The target is a pyrin domain-containing protein from Aquarana catesbeiana, with the sequence: MATSSSSQGSASGVLGKVPQTPGDLIIYSLEDLKGSDFKRFRNKLSDFSYGDKRPIPQGRLENADWITTKDLLIVTYGEEGALDVTIHVLTLISLMGPANDLQERRAQHGELSSITTIS

The starting binder is a nanobody of 120 residues: QVQLQESGGGLVQAGGSLRLSCAASGSVSGIDAMGWYRQAPGKQRELVAHSLTPRAINYADSVKGRFTISRDNAKNTVYLQMNSLKPEDTAVYYCNAIIFLRGRGADEYWGQGTQVTVSS

Computed backbone of the complex, before any changes:
């Protein structure tokens, strides 16, 4: 369940050619949140739908740590969906710095962004 | 400098429909998220609908199934289609836009609001 990636790596903004998984990017974003902000994140996440997928039940999130929360995001929404949902929830709870940081890390990682301006 | 202008509000009977529009102007390339909030007299502003991507859309529980958010990128415009309106939907509706800045967080913009009044 735990990854080998460093949870203290928030100071590094650029990654080498070694892949950073969407799960790694999510953990980097969540582990730096204050406890109260992480609780707000989980609360908003339990109310968030993505495409035709139902929200993650509050009972699964209530006492989840950031690793469990990342796993639930990926299982529920897929890797790209988990990134989209994480960025959007951070934005909706007014954590714009963390939301933008995750968006920038996703773009630098070279993954196709599901964030578009087309509707 | 982004300016948001809402339109489409008004008076409507319960069960009716309205379509709100919010046009962004100014230096508007690359708006990342857009959405709608509302505020009734004496209450706090609350989220109605917000879109980051076509699939990443969040609705308040009270409007799910009745309201639909959509965007027209060519016009830098977000819409809110409001169906089956109830008196409880009476509020000033505000457009919101978020632009992520490279390395600098984000700018958040708000419109002036448009009144929606639903009579019984």

The site is largely helical, running from target Asp84 to Arg106, with a neighbouring stretch from Lys44 to Lys53 that includes a short strand. The binder's CDR2 loop lies against that strand and target His88, while CDR3 covers the region around target Met96 and Asn100. Numbering is sequential along each chain and follows no antibody scheme. Every structure and binding effect described here is a computed prediction, not a measurement.

## Step 1: positions 52 and 98

Changing binder leucine 52 to isoleucine and isoleucine 98 to glutamate is strongly disfavored by the calculation. Leu52 had packed against target Ile87 and His88, and Ile98 against target Thr91 and Met96; the variant cannot be placed reliably. A charge on this largely nonpolar surface is plausibly costly, though the two changes are not separated.

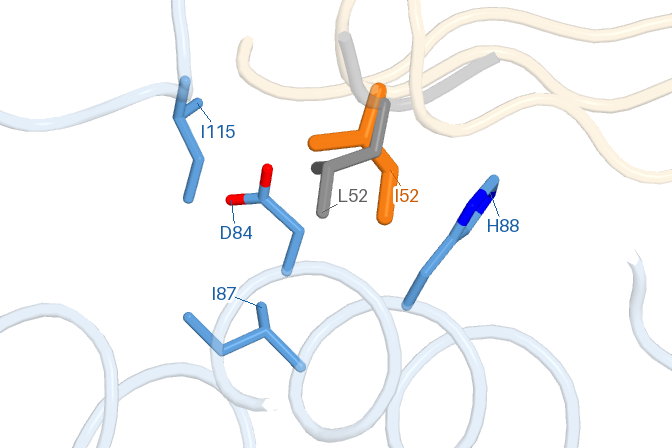
Leucine 52 to isoleucine, overlaid on the earlier pose near target Ile87 and His88, with the old side chain gray, the new one orange and target residues blue. Dashes in these pictures mark polar contacts in a single prediction; some don't hold up in repeat predictions, and the text doesn't count them.

## Step 2: positions 52 and 53

With leucine 52 to methionine and threonine 53 to tyrosine, computed binding goes up, and this design becomes the incumbent. The longer, flexible methionine keeps target Ile87 and His88 and also reaches Thr91. Tyr53 finds no stable partner, and binder Arg55 and Ala56 lose backbone hydrogen bonds, so the added packing is the likelier benefit.

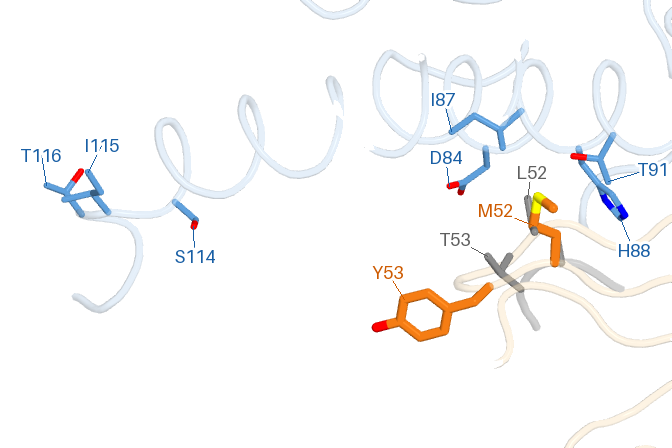
Leucine 52 to methionine and threonine 53 to tyrosine, with target Asp84, Ile87, His88 and Thr91.

## Step 3: position 51

Serine 51 to aspartate lowers computed binding. Both side chains only graze target His88. Binder Ala56 regains its backbone hydrogen bond to that histidine while binder Asn58 loses one to target Lys44, an exchange that gives no clear explanation.

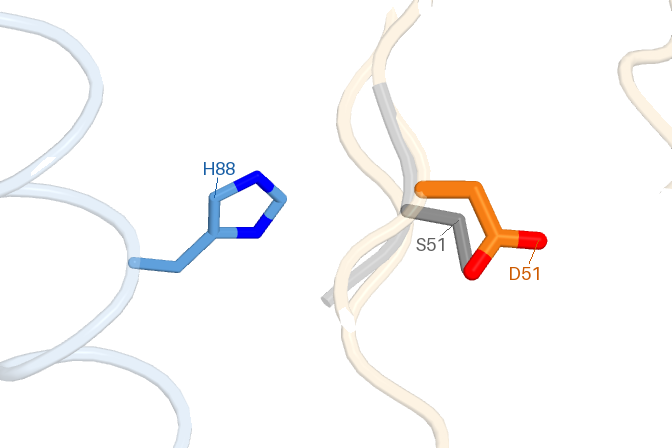
Serine 51 to aspartate, with target His88.

## Step 4: positions 32, 56, 101 and 104

Aspartate 32 to glutamine, alanine 56 to tyrosine, leucine 101 to asparagine and arginine 104 to methionine together send computed binding sharply down. No trustworthy complex emerges. Ala56 had nestled against target Tyr50 and His88, where a tyrosine may not fit, but any of these changes could contribute.

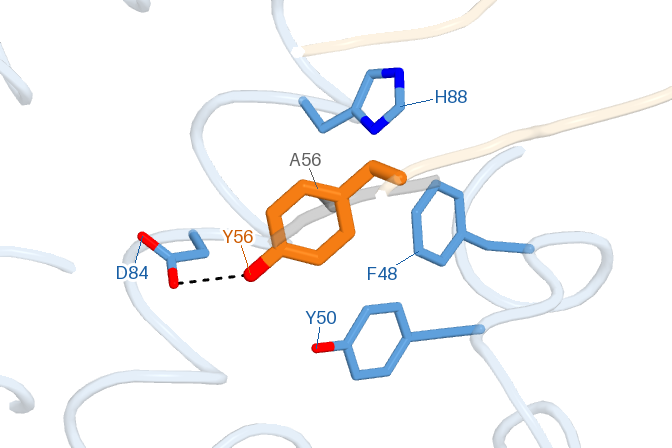
Alanine 56 to tyrosine, with target Phe48, Tyr50, Asp84 and His88.

## Step 5: positions 58 and 104

The calculation disfavors asparagine 58 to leucine paired with arginine 104 to serine. Leu58 keeps target Phe48 and touches His88, but gives up Leu92 and the hydrogen bond to Lys44. Position 104 stays marginal. New CDR3 packing on target Thr91 and Met96 apparently does not compensate.

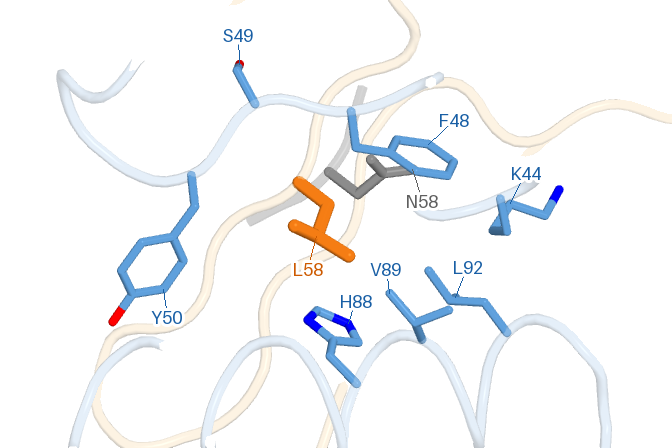
Asparagine 58 to leucine, with target Lys44, Phe48, His88 and Leu92.

## Step 6: positions 51, 100, 103 and 106

Serine 51 to tyrosine, phenylalanine 100 to tyrosine, glycine 103 to asparagine and alanine 106 to phenylalanine are heavily disfavored as a set. The binding arrangement becomes uncertain. Every change adds bulk, including where binder Phe100 met target Ile87 and binder Ala106 met target Met96, so crowding is a reasonable guess.

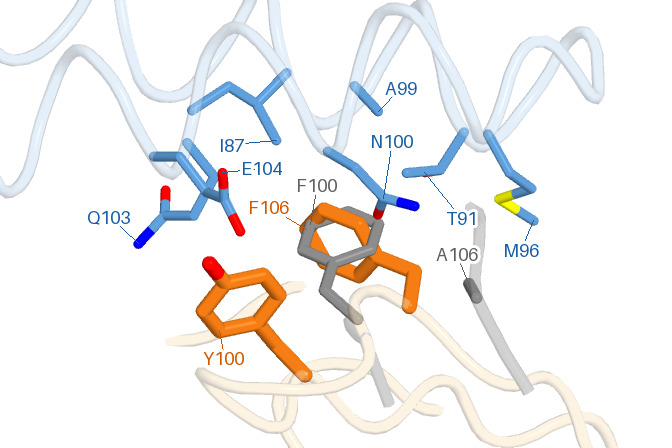
Phenylalanine 100 to tyrosine and alanine 106 to phenylalanine, with target Ile87, Met96, Ala99 and Asn100.

## Step 7: position 104

Computed binding goes down with arginine 104 to leucine. The arginine had only brushed target Asn100, and the leucine makes no lasting contact. Binder Arg55 loses a hydrogen bond to target Tyr50, but the local contacts explain little.

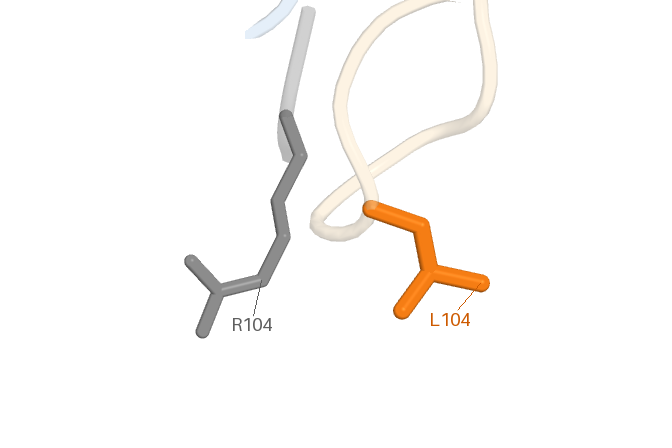
Arginine 104 to leucine, with the old binder overlaid on the new pose and no target residue near enough to draw.

## Step 8: positions 50, 51, 101 and 104

Combining histidine 50 to tyrosine, serine 51 to aspartate, leucine 101 to methionine and arginine 104 to asparagine causes a large fall in computed binding. No dependable pose is found. Binder His50 had hydrogen-bonded to target His88 and packed against Leu92, a fit that tyrosine may spoil, although Asp51 is already disfavored alone.

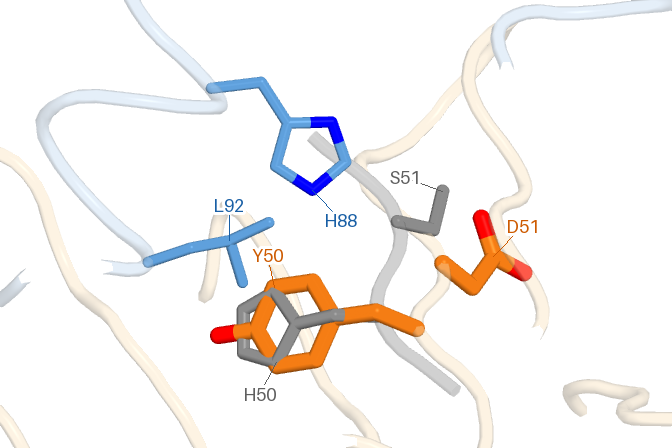
Histidine 50 to tyrosine and serine 51 to aspartate, with target His88 and Leu92.

## Step 9: position 100

Phenylalanine 100 to methionine is strongly disfavored by the calculation. The ring had spanned target Ile87, Ala99, Asn100 and Gln103; methionine retains only Ala99 and Asn100. Binder Met52 also loses target Thr91, while binder Asp32 gains a hydrogen bond to target Gln103. The broad aromatic face seems to fill this space as a narrow chain cannot.

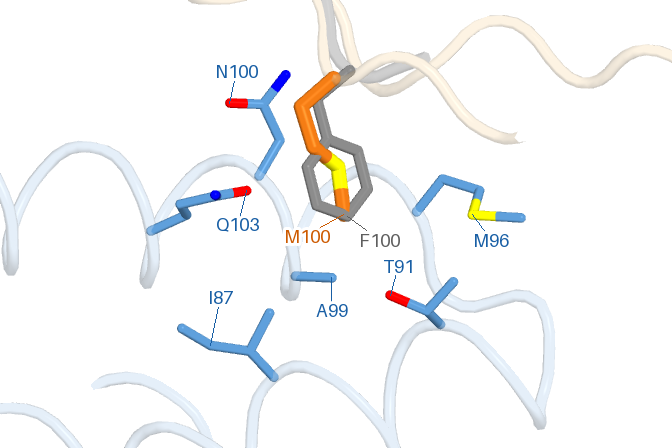
Phenylalanine 100 to methionine, with target Ile87, Ala99, Asn100 and Gln103.

## Step 10: position 105

Changing glycine 105 to arginine reduces computed binding. The backbone hydrogen bond to target Asn100 survives, the new side chain adds no contact, and binder Arg55 again loses its bond to target Tyr50. The loop may prefer glycine's flexibility here.

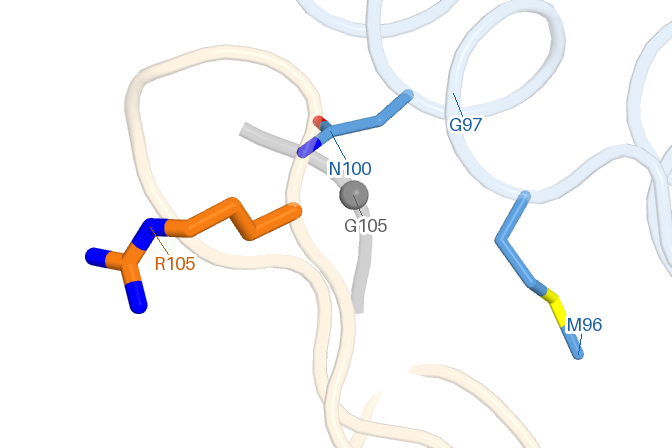
Glycine 105 to arginine, with target Met96, Gly97 and Asn100.

## Step 11: positions 56, 58, 102 and 104

Alanine 56 to serine, asparagine 58 to alanine, arginine 102 to threonine and arginine 104 to glycine raise computed binding greatly, and all pass into the incumbent. Ser56 adds a hydrogen bond to target His88 with little extra bulk. Ala58 keeps target Phe48 but drops Lys44 and Leu92, while positions 102 and 104 remain peripheral. The serine is an attractive explanation, though its share is not isolated. Binder Arg55 loses its bond to target Tyr50 here too, so that bond appears dispensable.

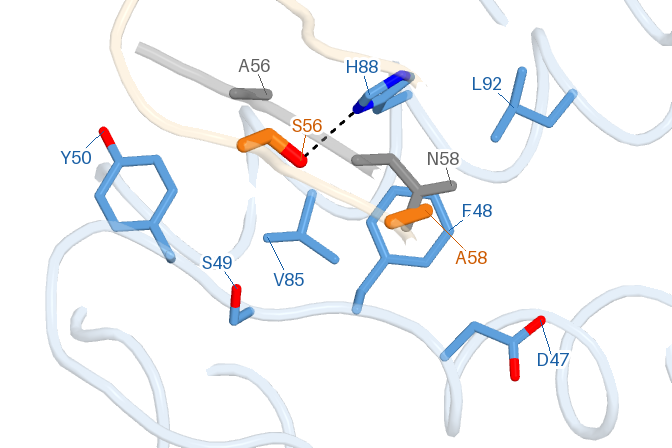
Alanine 56 to serine and asparagine 58 to alanine, with target Phe48, Tyr50, His88 and Leu92.

## Step 12: positions 52 and 54

When methionine 52 to leucine accompanies proline 54 to glutamate, computed binding goes down. Leu52 holds target Ile87 and His88 but falls short of Thr91. Glu54 gives up the proline's packing on target Asp84 without finding another partner.

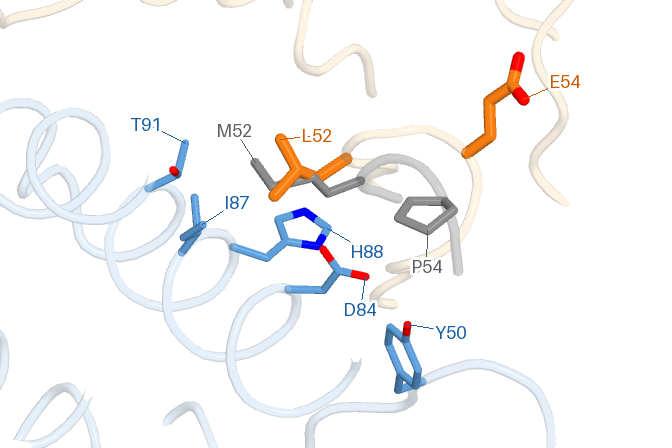
Methionine 52 to leucine and proline 54 to glutamate, with target Asp84, Ile87, His88 and Thr91.

## Step 13: positions 51, 55, 56 and 57

The calculation strongly disfavors serine 51 to asparagine, arginine 55 to lysine, serine 56 to proline and isoleucine 57 to leucine in combination. Backbone hydrogen bonds from binder 55 to target Gly51 and binder 57 to target Ser49 disappear. Pro56 packs more widely but makes no hydrogen bond to target His88. Since proline also lacks a backbone NH and restricts the chain, it may disturb the pairing with the target's strand.

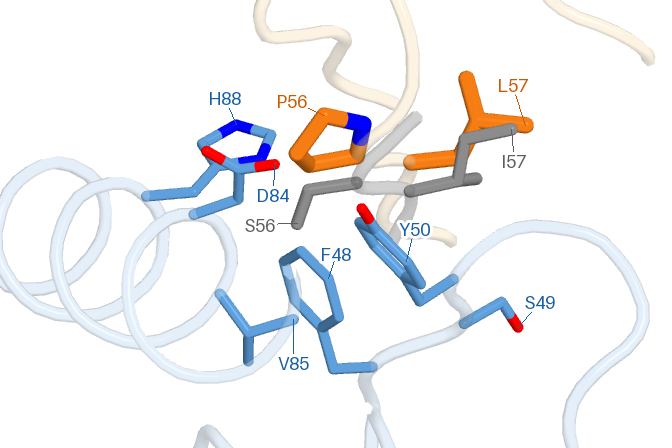
Serine 56 to proline and isoleucine 57 to leucine, with target Phe48, Ser49, Tyr50 and His88.

## Step 14: position 54

Proline 54 to glutamate, on its own, is favored by the calculation and joins the incumbent. Glu54 has no persistent target contact, but binder Tyr53 now packs against target Asp84 and Ile87 and hydrogen-bonds to Gln103. Removing the rigid proline may let its neighbour settle. The result also points to Leu52 as the liability in step 12.

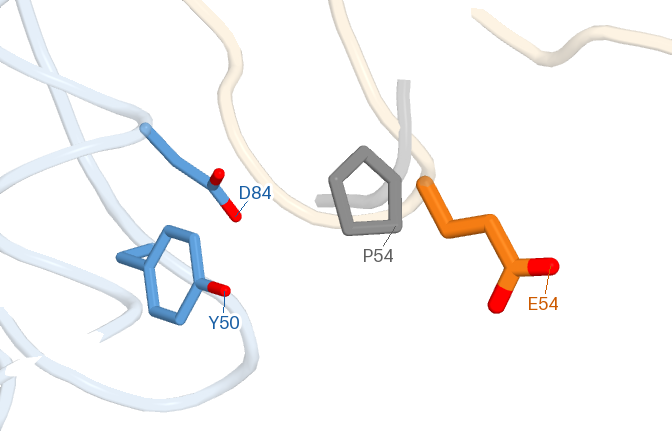
Proline 54 to glutamate, with target Tyr50 and Asp84.

## Step 15: position 53

Tyrosine 53 to tryptophan leaves computed binding essentially unchanged, and the incumbent keeps tyrosine. The larger ring retains target Asp84 and Ile87 and trades the hydrogen bond to Gln103 for packing. Binder Arg55 and Phe100 each lose some packing. Either aromatic residue appears to suit this surface.

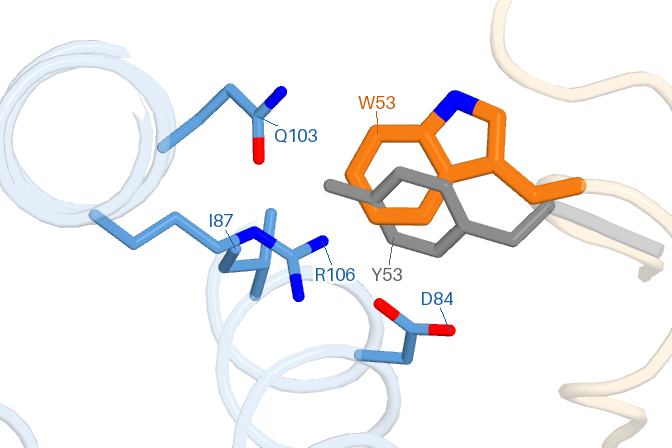
Tyrosine 53 to tryptophan, with target Asp84, Ile87 and Gln103.

## Step 16: position 56

Computed binding declines with serine 56 to threonine. The threonine gains packing on target Phe48, Asp84 and Val85, but loses Tyr50 and the backbone and side-chain hydrogen bonds to His88. Its extra methyl probably upsets the polar geometry in a tight space.

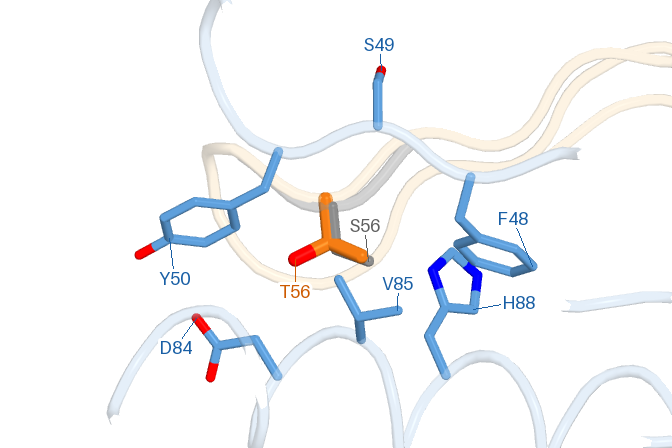
Serine 56 to threonine, with target Phe48, Tyr50, Asp84, Val85 and His88.

## Step 17: positions 53, 56, 98 and 100

Tyrosine 53 to leucine, serine 56 to asparagine, isoleucine 98 to valine and phenylalanine 100 to leucine bring a steep drop in computed binding. The variant has no credible placement. It removes the rings flanking target Ile87 and Gln103, enlarges the residue beside target His88 and shortens one on Met96, so the cause cannot be singled out.

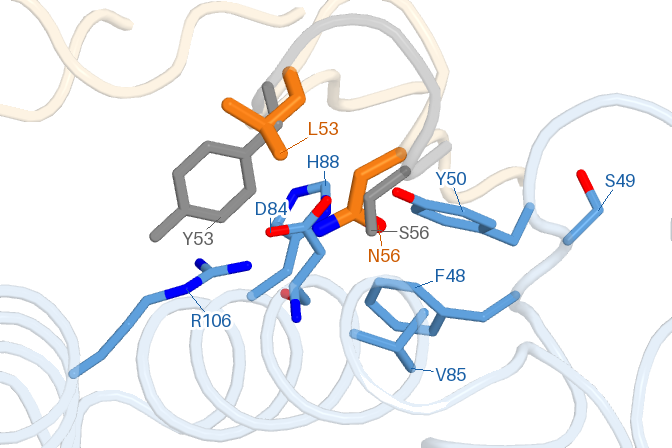
Serine 56 to asparagine and tyrosine 53 to leucine, overlaid on the earlier pose near target Tyr50, Asp84 and His88.

## Step 18: positions 52, 53, 55 and 103

Methionine 52 to glutamine, tyrosine 53 to valine, arginine 55 to tyrosine and glycine 103 to serine are together markedly disfavored. Again the pose is unresolved. A polar amide and a short valine would plausibly cover target Ile87 poorly, and Arg55 had packed against target Tyr50 and Gly51, but individual effects remain unknown.

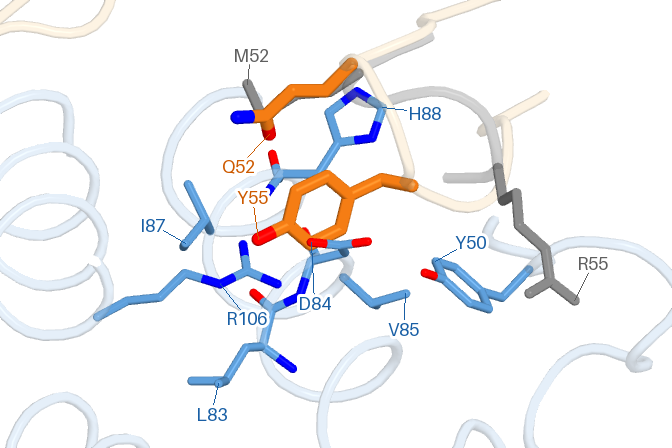
Arginine 55 to tyrosine and methionine 52 to glutamine, overlaid on the earlier pose near target Tyr50, Ile87 and His88.

## The resulting design

The best design is the incumbent from step 14, carrying Met52, Tyr53, Glu54, Ser56, Ala58, Thr102 and Gly104. Its computed binding is far above that of the start, and its interface is predicted with confidence.

Its sequence is: QVQLQESGGGLVQAGGSLRLSCAASGSVSGIDAMGWYRQAPGKQRELVAHSMYERSIAYADSVKGRFTISRDNAKNTVYLQMNSLKPEDTAVYYCNAIIFLTGGGADEYWGQGTQVTVSS

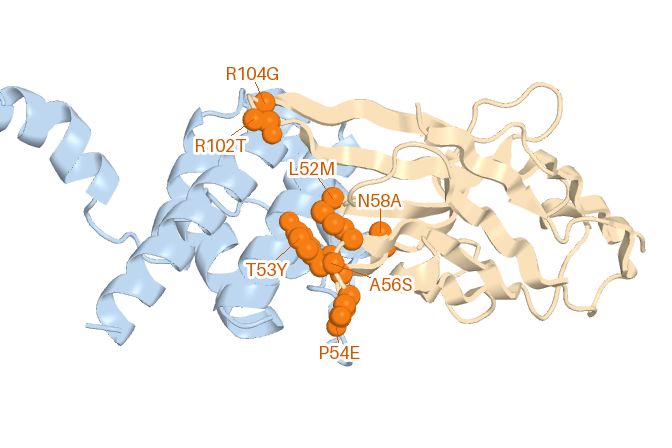
The final complex, with the target pale blue, the binder pale orange and side chains that differ from the start as orange spheres.

## What the target wants

The predictions favor close packing around target Ile87 and Thr91: phenylalanine at binder position 100, methionine at 52 to reach Thr91, and tyrosine or tryptophan at 53, with glutamate preferred to proline beside it at 54. At target His88 they favor a small hydrogen-bonding serine at binder 56. Binder His50 also bonds to that histidine, and binder Ile98 and Ala106 cover target Met96, though none of these three is changed in isolation.

Backbone hydrogen bonds complete the modelled interface, joining binder 55, 57 and 59 to target Gly51, Ser49 and Asp47, and binder 101 and 105 to target Asn100. Small residues at binder 58, 102 and 104 are favored as part of a group. The calculation argues against methionine at binder 100, threonine at 56, aspartate at 51, leucine at 52 or 104 and arginine at 105, and against extra packing bought at the cost of the hydrogen bonds to target His88.